The target was the ParE toxin of a type II toxin-antitoxin system (parDE) from Flavobacteriales.

Target sequence, possibly a single domain of the protein: MAFRVRLSIDAHRELKKAKCFYEAMDKKMEFLIDFDEHIEFLEQNPHLFQIHYRNVRIVHFKIFPYSLHYNIIDGTVTVLNIIRQSQSF

Starting nanobody binder, numbered sequentially along the chain: QVQLVESGGGLVQAGGSLRLSCAASGSDISRYNFGWYRQAPGKQRELVAAIYSFGITIYGDFVKGRFTISRGNAKNTVYLQMNSLSVEDTAVYYCAARRRGSVSRGFDYWGQGTQVTVSS

Modelled complex:
Amino acid sequence: MAFRVRLSIDAHRELKKAKCFYEAMDKKMEFLIDFDEHIEFLEQNPHLFQIHYRNVRIVHFKIFPYSLHYNIIDGTVTVLNIIRQSQSF
Amino acid sequence: QVQLVESGGGLVQAGGSLRLSCAASGSDISRYNFGWYRQAPGKQRELVAAIYSFGITIYGDFVKGRFTISRGNAKNTVYLQMNSLSVEDTAVYYCAARRRGSVSRGFDYWGQGTQVTVSS
Repeated sequence: MAFRVRLSIDAHRELKKAKCFYEAMDKKMEFLIDFDEHIEFLEQNPHLFQIHYRNVRIVHFKIFPYSLHYNIIDGTVTVLNIIRQSQSF
Repeated sequence: QVQLVESGGGLVQAGGSLRLSCAASGSDISRYNFGWYRQAPGKQRELVAAIYSFGITIYGDFVKGRFTISRGNAKNTVYLQMNSLSVEDTAVYYCAARRRGSVSRGFDYWGQGTQVTVSS
């Protein structure tokens, strides 16, 4: 893969919470596939999304209402957080 | 274009352990996610475990912490460590693979299966 991708402690925590949430709704596999597709995107093309704020870039999931907030430093992509999108943001 | 070969199945006493291995070969193995399924006679094939990016795993409810899926350092071997086995775990175990980014929701590539038999 072209870029190394890692998750911060905060991102790991949010992923675990989302996994538990979708397990109760019987959609955990579908959620993890959506997550994995976007990780693969960051491995291949992390620069495609604009810098939004304080060197943070955002990519939105295709199916589930989540986004990855990440930066790119020295060829490493760090997912800083995984945030559930709500219309009351 | 991935080929999967399971090994490590066999006969084991209840309460015992087995470690199943799945050797994956083909191009671009790093672009696949892996899982283990099982099928007992007269039952539908069911998910045992799957492993995704960052070692994120899911397990079937019946596993109850007894099994662990893992991926070897070279990424071309997938393991299923099965502990505290009971007769209800008797089944053919299949390694399965899914290419990352595929449009299907499930696993598209399957091994031949390895028999696990748990005696009381």

Nothing was measured experimentally; all structures and binding effects were predicted by computation.

The first variant combined F54→L and Y59→Q in the binder's CDR2, and the modelled interaction got stronger. L54 kept the phenylalanine's hydrophobic contacts with target V5, L7 and I39, though not F35. Q59 made a backbone hydrogen bond to target K28, which the tyrosine had only grazed, and binder S53 gained contact with target I39. Either swap could have been responsible, and both entered the running best, the base for each next variant.

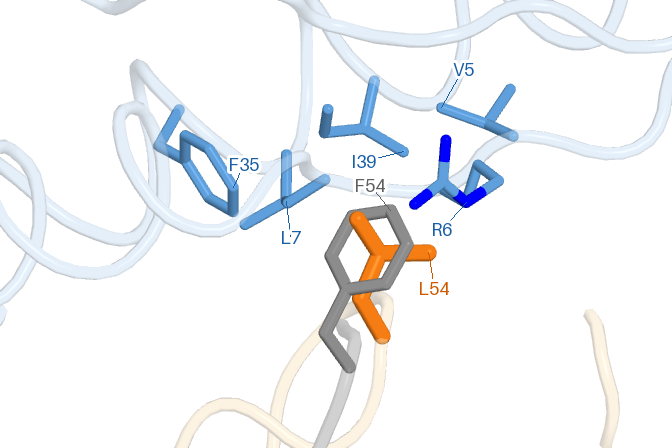
Binder F54→L beside target V5, L7, F35 and I39, with the old side chain gray, the new one orange and target residues blue. These views use one predicted model apiece and draw its polar contacts as dashes; the discussion ignores those that don't recur across predictions.

Y52→F in CDR2 with R105→K in CDR3 strengthened the modelled interaction further. Without its hydroxyl, the ring lay against target M29 as well as L32 and I33, plausibly a better match for this nonpolar patch. K105 only brushed target I33, one of several residues the arginine had skimmed, and binder R98 regained its starting salt bridge to target E37. Both swaps were carried forward.

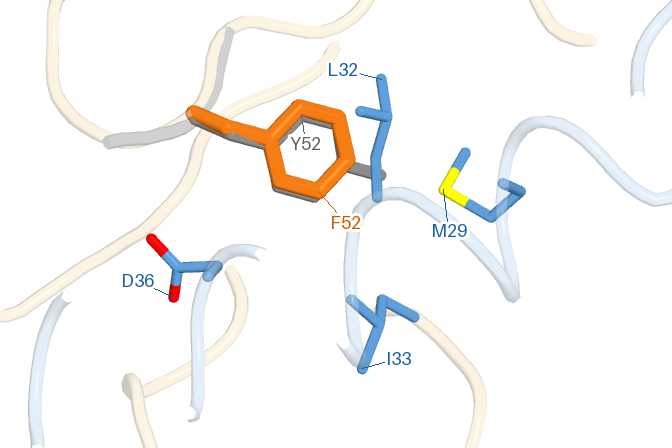
Binder Y52→F beside target M29, L32, I33 and D36.

With R98→Y and K105→F in CDR3, the modelled interaction got weaker. Y98 still rested on target I33 but could not replace the salt bridge to E37. That loss may have outweighed the new packing of F105 against target E30, I33 and I63. Neither swap was kept.

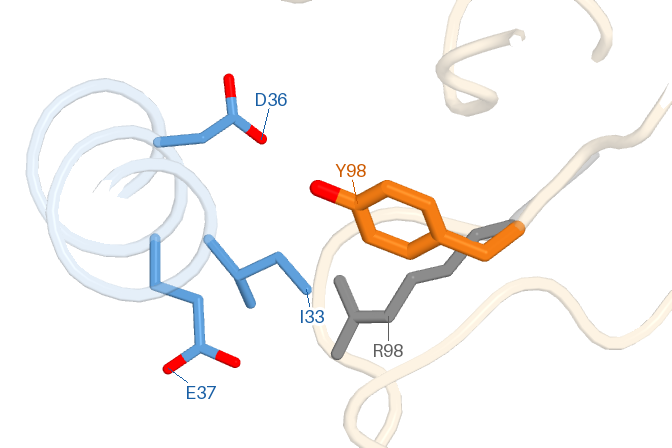
Binder R98→Y beside target I33, D36 and E37.

Pairing R31→A in CDR1 with I58→F in CDR2 made the modelled interaction much weaker, and the pair was dropped. Binder position 31 had no stable target contact before or after. F58 met target K28, M29 and L32, as isoleucine had, but binder I56 lost target L32, suggesting that the bulkier ring disturbed neighbouring packing.

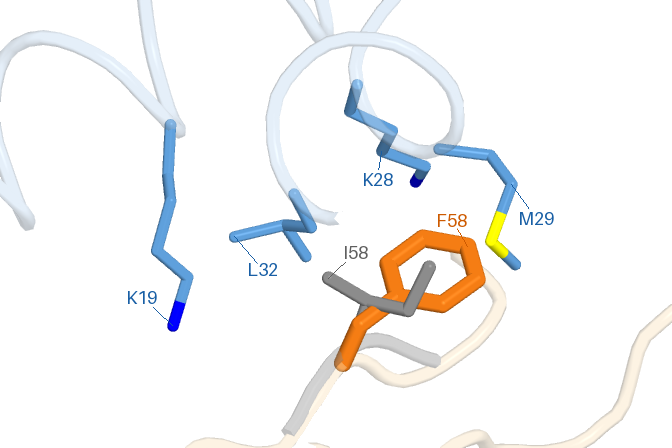
Binder I58→F beside target K19, K28, M29 and L32.

R31→G with F52→L also gave a much weaker modelled interaction than the running best. The binder could not be placed reliably, so there were no new contacts to explain the result or to compare with the grip of F52 on target M29, L32 and I33. The variant was discarded.

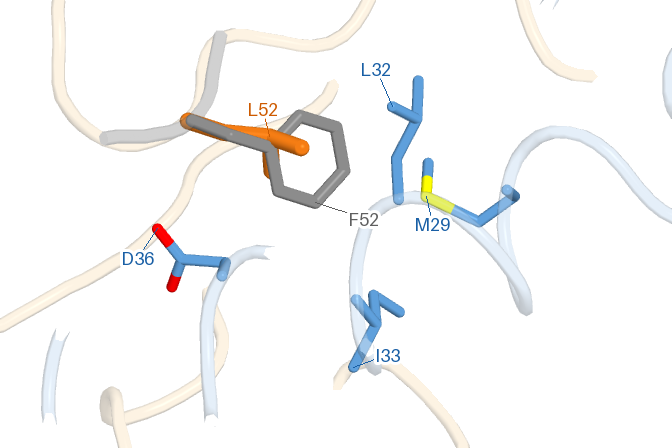
Binder F52→L beside target M29, L32, I33 and D36.

The modelled interaction weakened with S53→N in CDR2 and G101→L in CDR3. N53 exchanged the serine's hydrogen bonds to target D36 for one to E43, while L101 leaned on target E37 and E40 where glycine had hardly reached. These additions, and a new salt bridge from binder R100 to target E40, apparently did not repay the loss at D36. The running best stood.

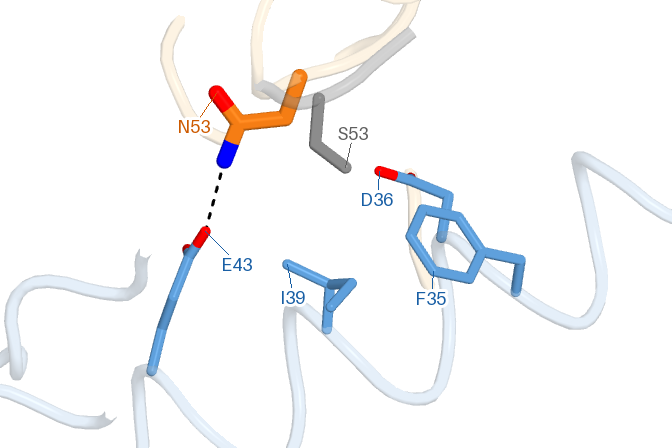
Binder S53→N beside target D36, I39 and E43.

S53→E together with F107→L in CDR3 left the modelled interaction weaker and was not retained. E53 lost the hydrogen bonds to target D36 and put a negative charge near both D36 and E43, probably an unfavourable pairing. L107 also gave up the phenylalanine's contact with target M29, so either swap could have contributed.

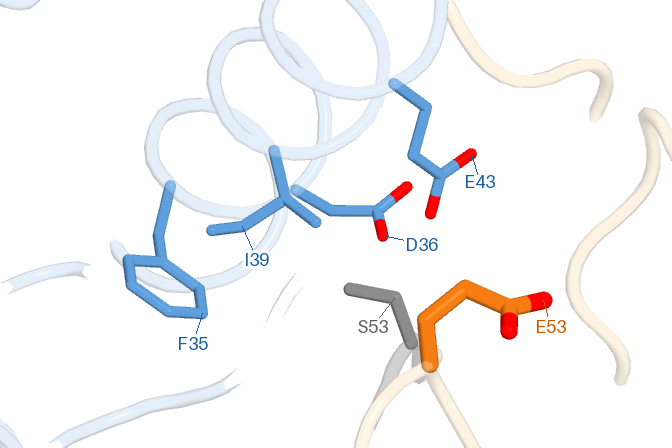
Binder S53→E beside target D36, I39 and E43.

After Q59→D in CDR2 and S102→H in CDR3, the modelled interaction was essentially unchanged. D59 formed a backbone hydrogen bond to target K28, which Q59 touched only lightly in the running best. H102, like serine, stayed at the fringe of target E37. Neither swap was adopted.

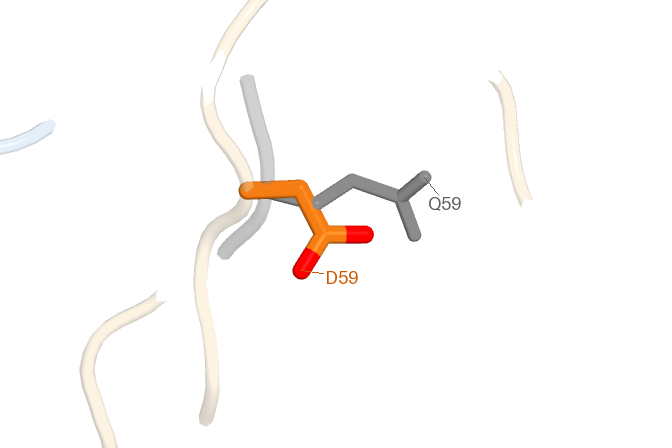
Binder Q59→D, with no target residue near enough to be drawn.

A variant carrying I58→F and the CDR3 swap R100→N had a much weaker modelled interaction and was set aside. Neutral N100 offered hydrogen bonds to target D36 and E40 in place of the arginine's salt bridges to D36 and E43, probably a poor trade on so acidic a surface. F58 lost target M29, and binder I56 again lost target L32.

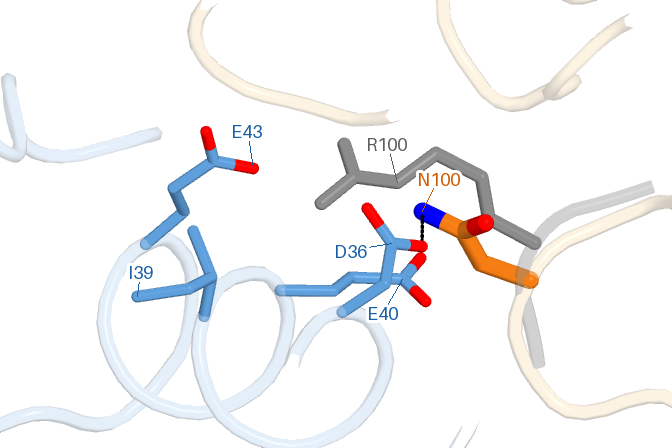
Binder R100→N beside target D36, E40 and E43.

F52→E with F107→V sharply weakened the modelled interaction and was rejected. No dependable bound arrangement emerged. Both rings had rested on target M29, and F52 also on L32 and I33, so a charge and a shorter side chain were presumably ill suited to that hydrophobic patch.

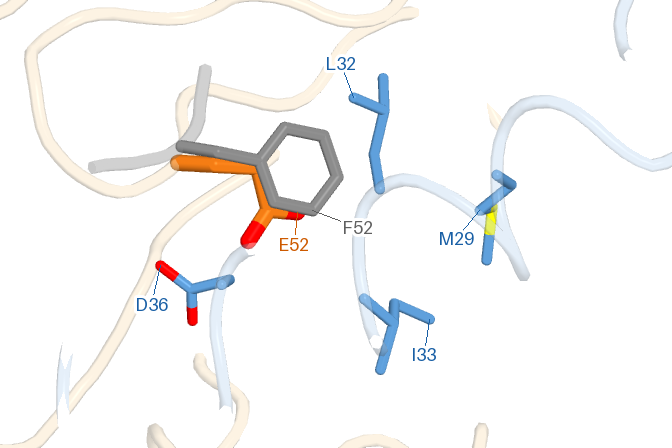
Binder F52→E beside target M29, L32, I33 and D36.

When R100→N was paired with G101→N, the modelled interaction became much weaker, leaving the running best in place. N100 made only a hydrogen bond to target E40, and N101 found no lasting partner. The salt bridges from binder R100 to target D36 and E43 disappeared, as did that from binder R98 to target E37, again suggesting that charge pairing mattered along this helix.

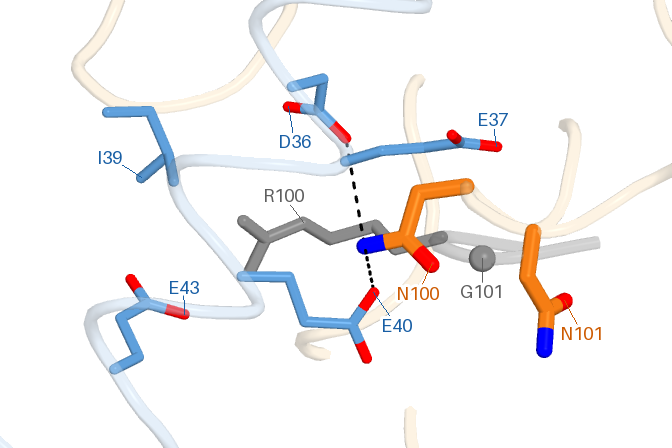
Binder R100→N and G101→N beside target D36, E37, E40 and E43.

F52→L with S53→G left the modelled interaction about the same. L52 touched target L32 and D36 but no longer M29 or I33, and G53 kept only the backbone hydrogen bond to D36. Binder T57 and I58 also lost contacts with target K19 and K28, respectively. The contacts did not explain why these losses were tolerated, and the swaps were not taken forward.

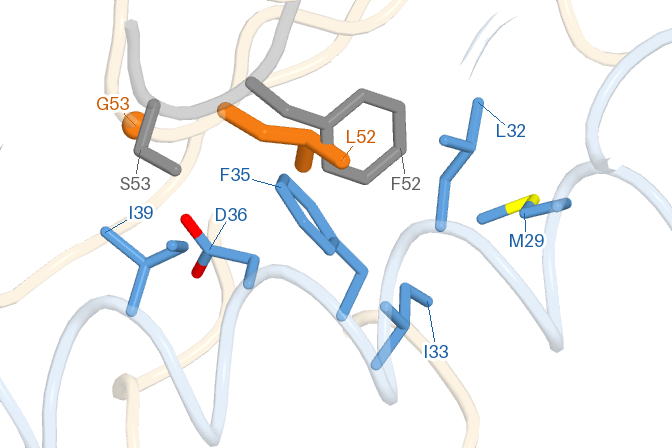
Binder F52→L and S53→G beside target M29, L32, I33 and D36.

Combining S53→R and I58→L produced a weaker modelled interaction, so neither was kept. R53 held the backbone bond to target D36 and added packing and salt bridges to E40 and E43, while L58 kept the isoleucine's partners. However, binder R100 lost its bridge to target E43, and binder F52 lost target M29. The new arginine may have competed with existing contacts instead of adding to them.

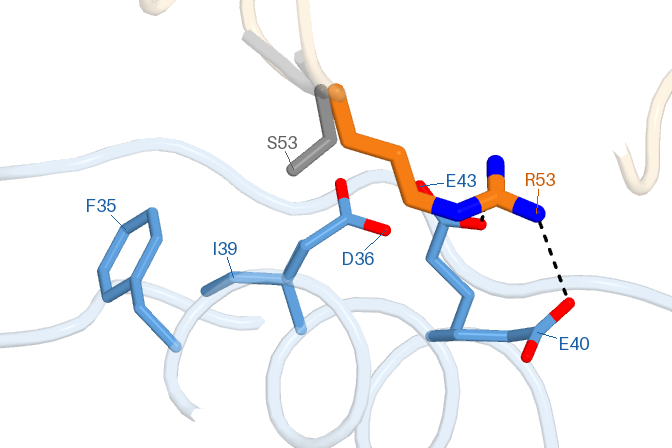
Binder S53→R beside target D36, I39, E40 and E43.

The modelled interaction also got weaker with R31→M and the CDR2 swap A50→G, and both were dropped. M31, like arginine, had no consistent target contact. G50 lost the alanine's faint touch on target M29, and binder F52 came away from target I33, hinting that the methyl group had helped position the ring.

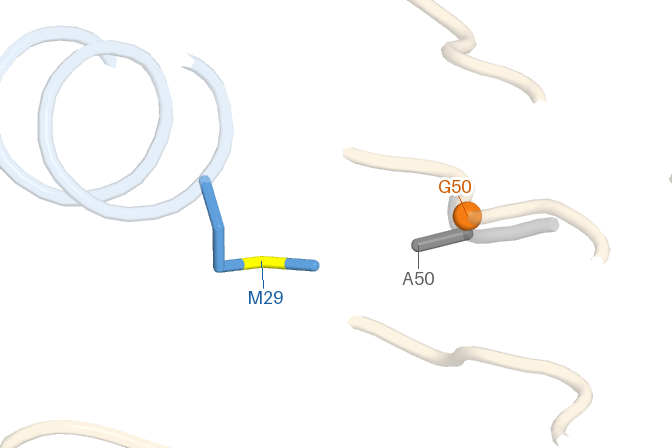
Binder A50→G beside target M29.

F52→L and F107→M together made the modelled interaction much weaker. Neither new side chain packed against target M29, and L52 also traded I33 for D36. Binder I56, T57 and I58 lost contacts with target L15, K19 and K28, respectively, while binder L54 and I56 picked up target F35, suggesting that CDR2 had shifted. The running best was unchanged.

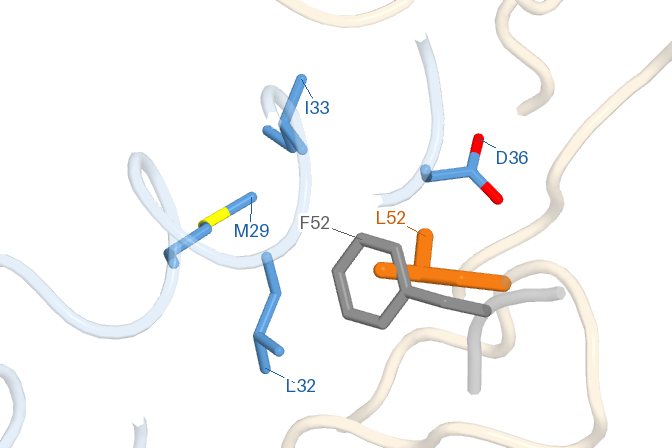
Binder F52→L beside target M29, L32, I33 and D36.

With F52→L and Q59→E, the modelled interaction was weaker, and the variant went no further. E59 remained marginal to target K28, while L52 again gave up target M29 and I33. Binder framework residue L47 lost M29 too, and binder R98 lost I33, consistent with looser coverage of the hydrophobic patch.

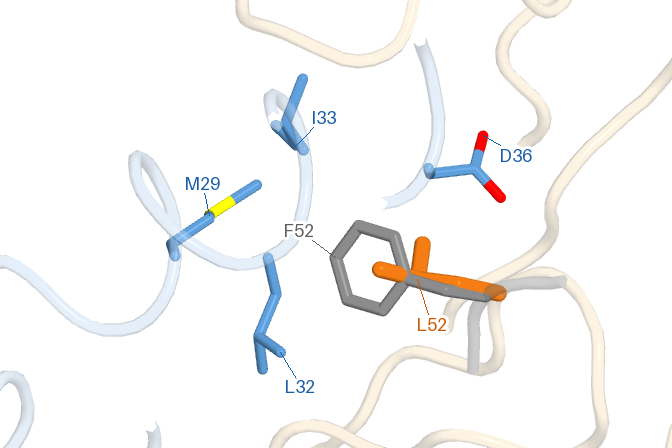
Binder F52→L beside target M29, L32, I33 and D36.

R31→D with F52→L greatly weakened the modelled interaction and was discarded. The binder's position was too uncertain for contacts to be read. An aspartate might have been repelled by the target's acidic helix, but its effect could not be separated from removal of the ring.

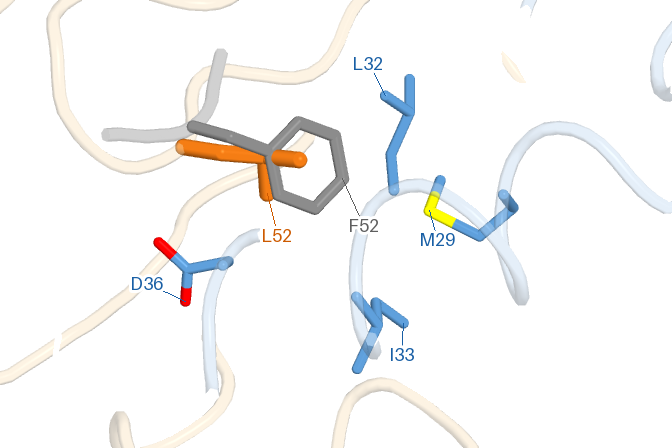
Binder F52→L beside target M29, L32, I33 and D36.

The CDR3 swaps R98→T and R100→Y likewise gave a much weaker modelled interaction and were not retained. No trustworthy complex was obtained. Removing both arginines, which had paired with target D36, E37 and E43, was a likely cause.

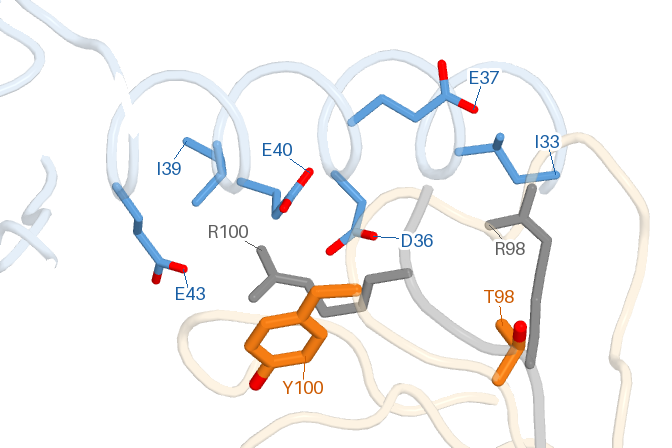
Binder R98→T and R100→Y beside target I33, D36, E37, E40 and E43.

With S53→A in CDR2 and G106→E in CDR3, the modelled interaction got stronger. A53 lost the serine's side-chain hydrogen bond to target D36 but kept the backbone one and nestled against D36 and I39. Binder F52, I56 and K105 gained packing against target D36, F35 and E30, respectively, although binder R98 lost its bridge to target E37. E106 had no persistent target contact, so the contacts pointed toward the alanine, but no variant isolated it. Both swaps were carried forward.

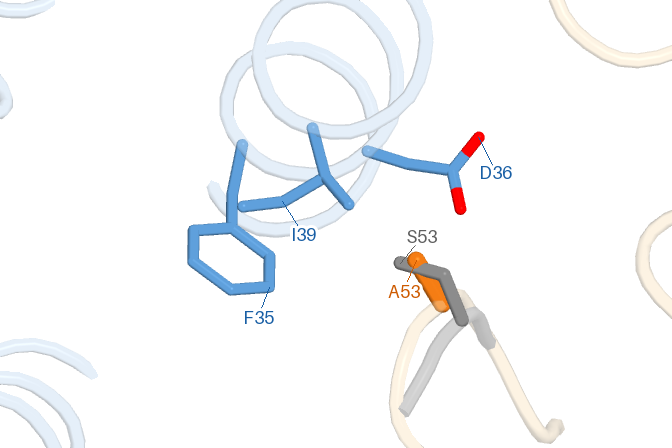
Binder S53→A beside target F35, D36 and I39.

The best design overall carried Y52→F, S53→A, F54→L, Y59→Q, R105→K and G106→E. Its modelled interaction was much stronger than that of the starting nanobody, and its interface was predicted with moderate confidence.

Final sequence: QVQLVESGGGLVQAGGSLRLSCAASGSDISRYNFGWYRQAPGKQRELVAAIFALGITIQGDFVKGRFTISRGNAKNTVYLQMNSLSVEDTAVYYCAARRRGSVSKEFDYWGQGTQVTVSS

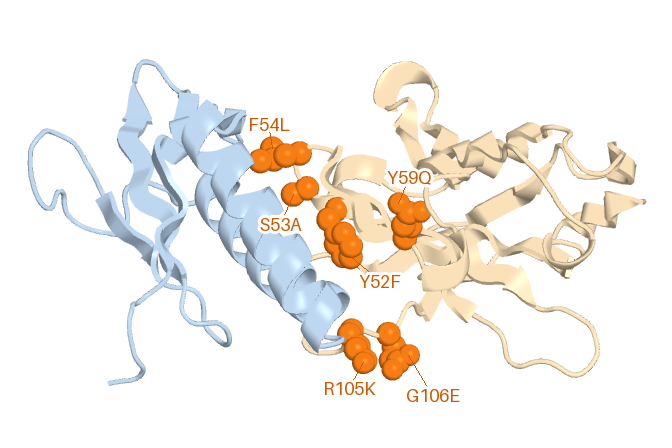
The whole final complex, with the target pale blue, the binder pale orange and side chains that differ from the start as orange spheres.

Overall, the predictions favoured a binder that covered the target's hydrophobic surface with CDR2 and met its acidic helix with positive charge from CDR3. Because swaps came in pairs, preferences at single positions remained inferences. The favoured packing used a nonpolar aromatic ring at binder position 52 against target M29, L32 and I33, with binder L47 and F107 also on M29. Aliphatic side chains completed it: binder L54 on target V5, L7 and I39, binder I56 on target L15, K19, L32 and F35, and binder I58 on target K28, M29 and L32. Binder position 53 was best kept small, with its backbone bonded to target D36, while binder T57 and Q59 added backbone hydrogen bonds to target K19 and K28.

Among charged residues, the predictions most clearly favoured arginine at binder position 100, bridging target D36 and E43. In the final model, binder R31 and K105 paired with target E40 and E30, and binder R98 lay against target I33. The changes to avoid were replacing any of these three arginines, putting a larger polar or charged residue at binder position 53, phenylalanine at 58 or an acid at 52, and removing the ring at 107. Leucine at 52 was tolerated only alongside glycine at 53, and extra contacts alone did not ensure a stronger modelled interaction.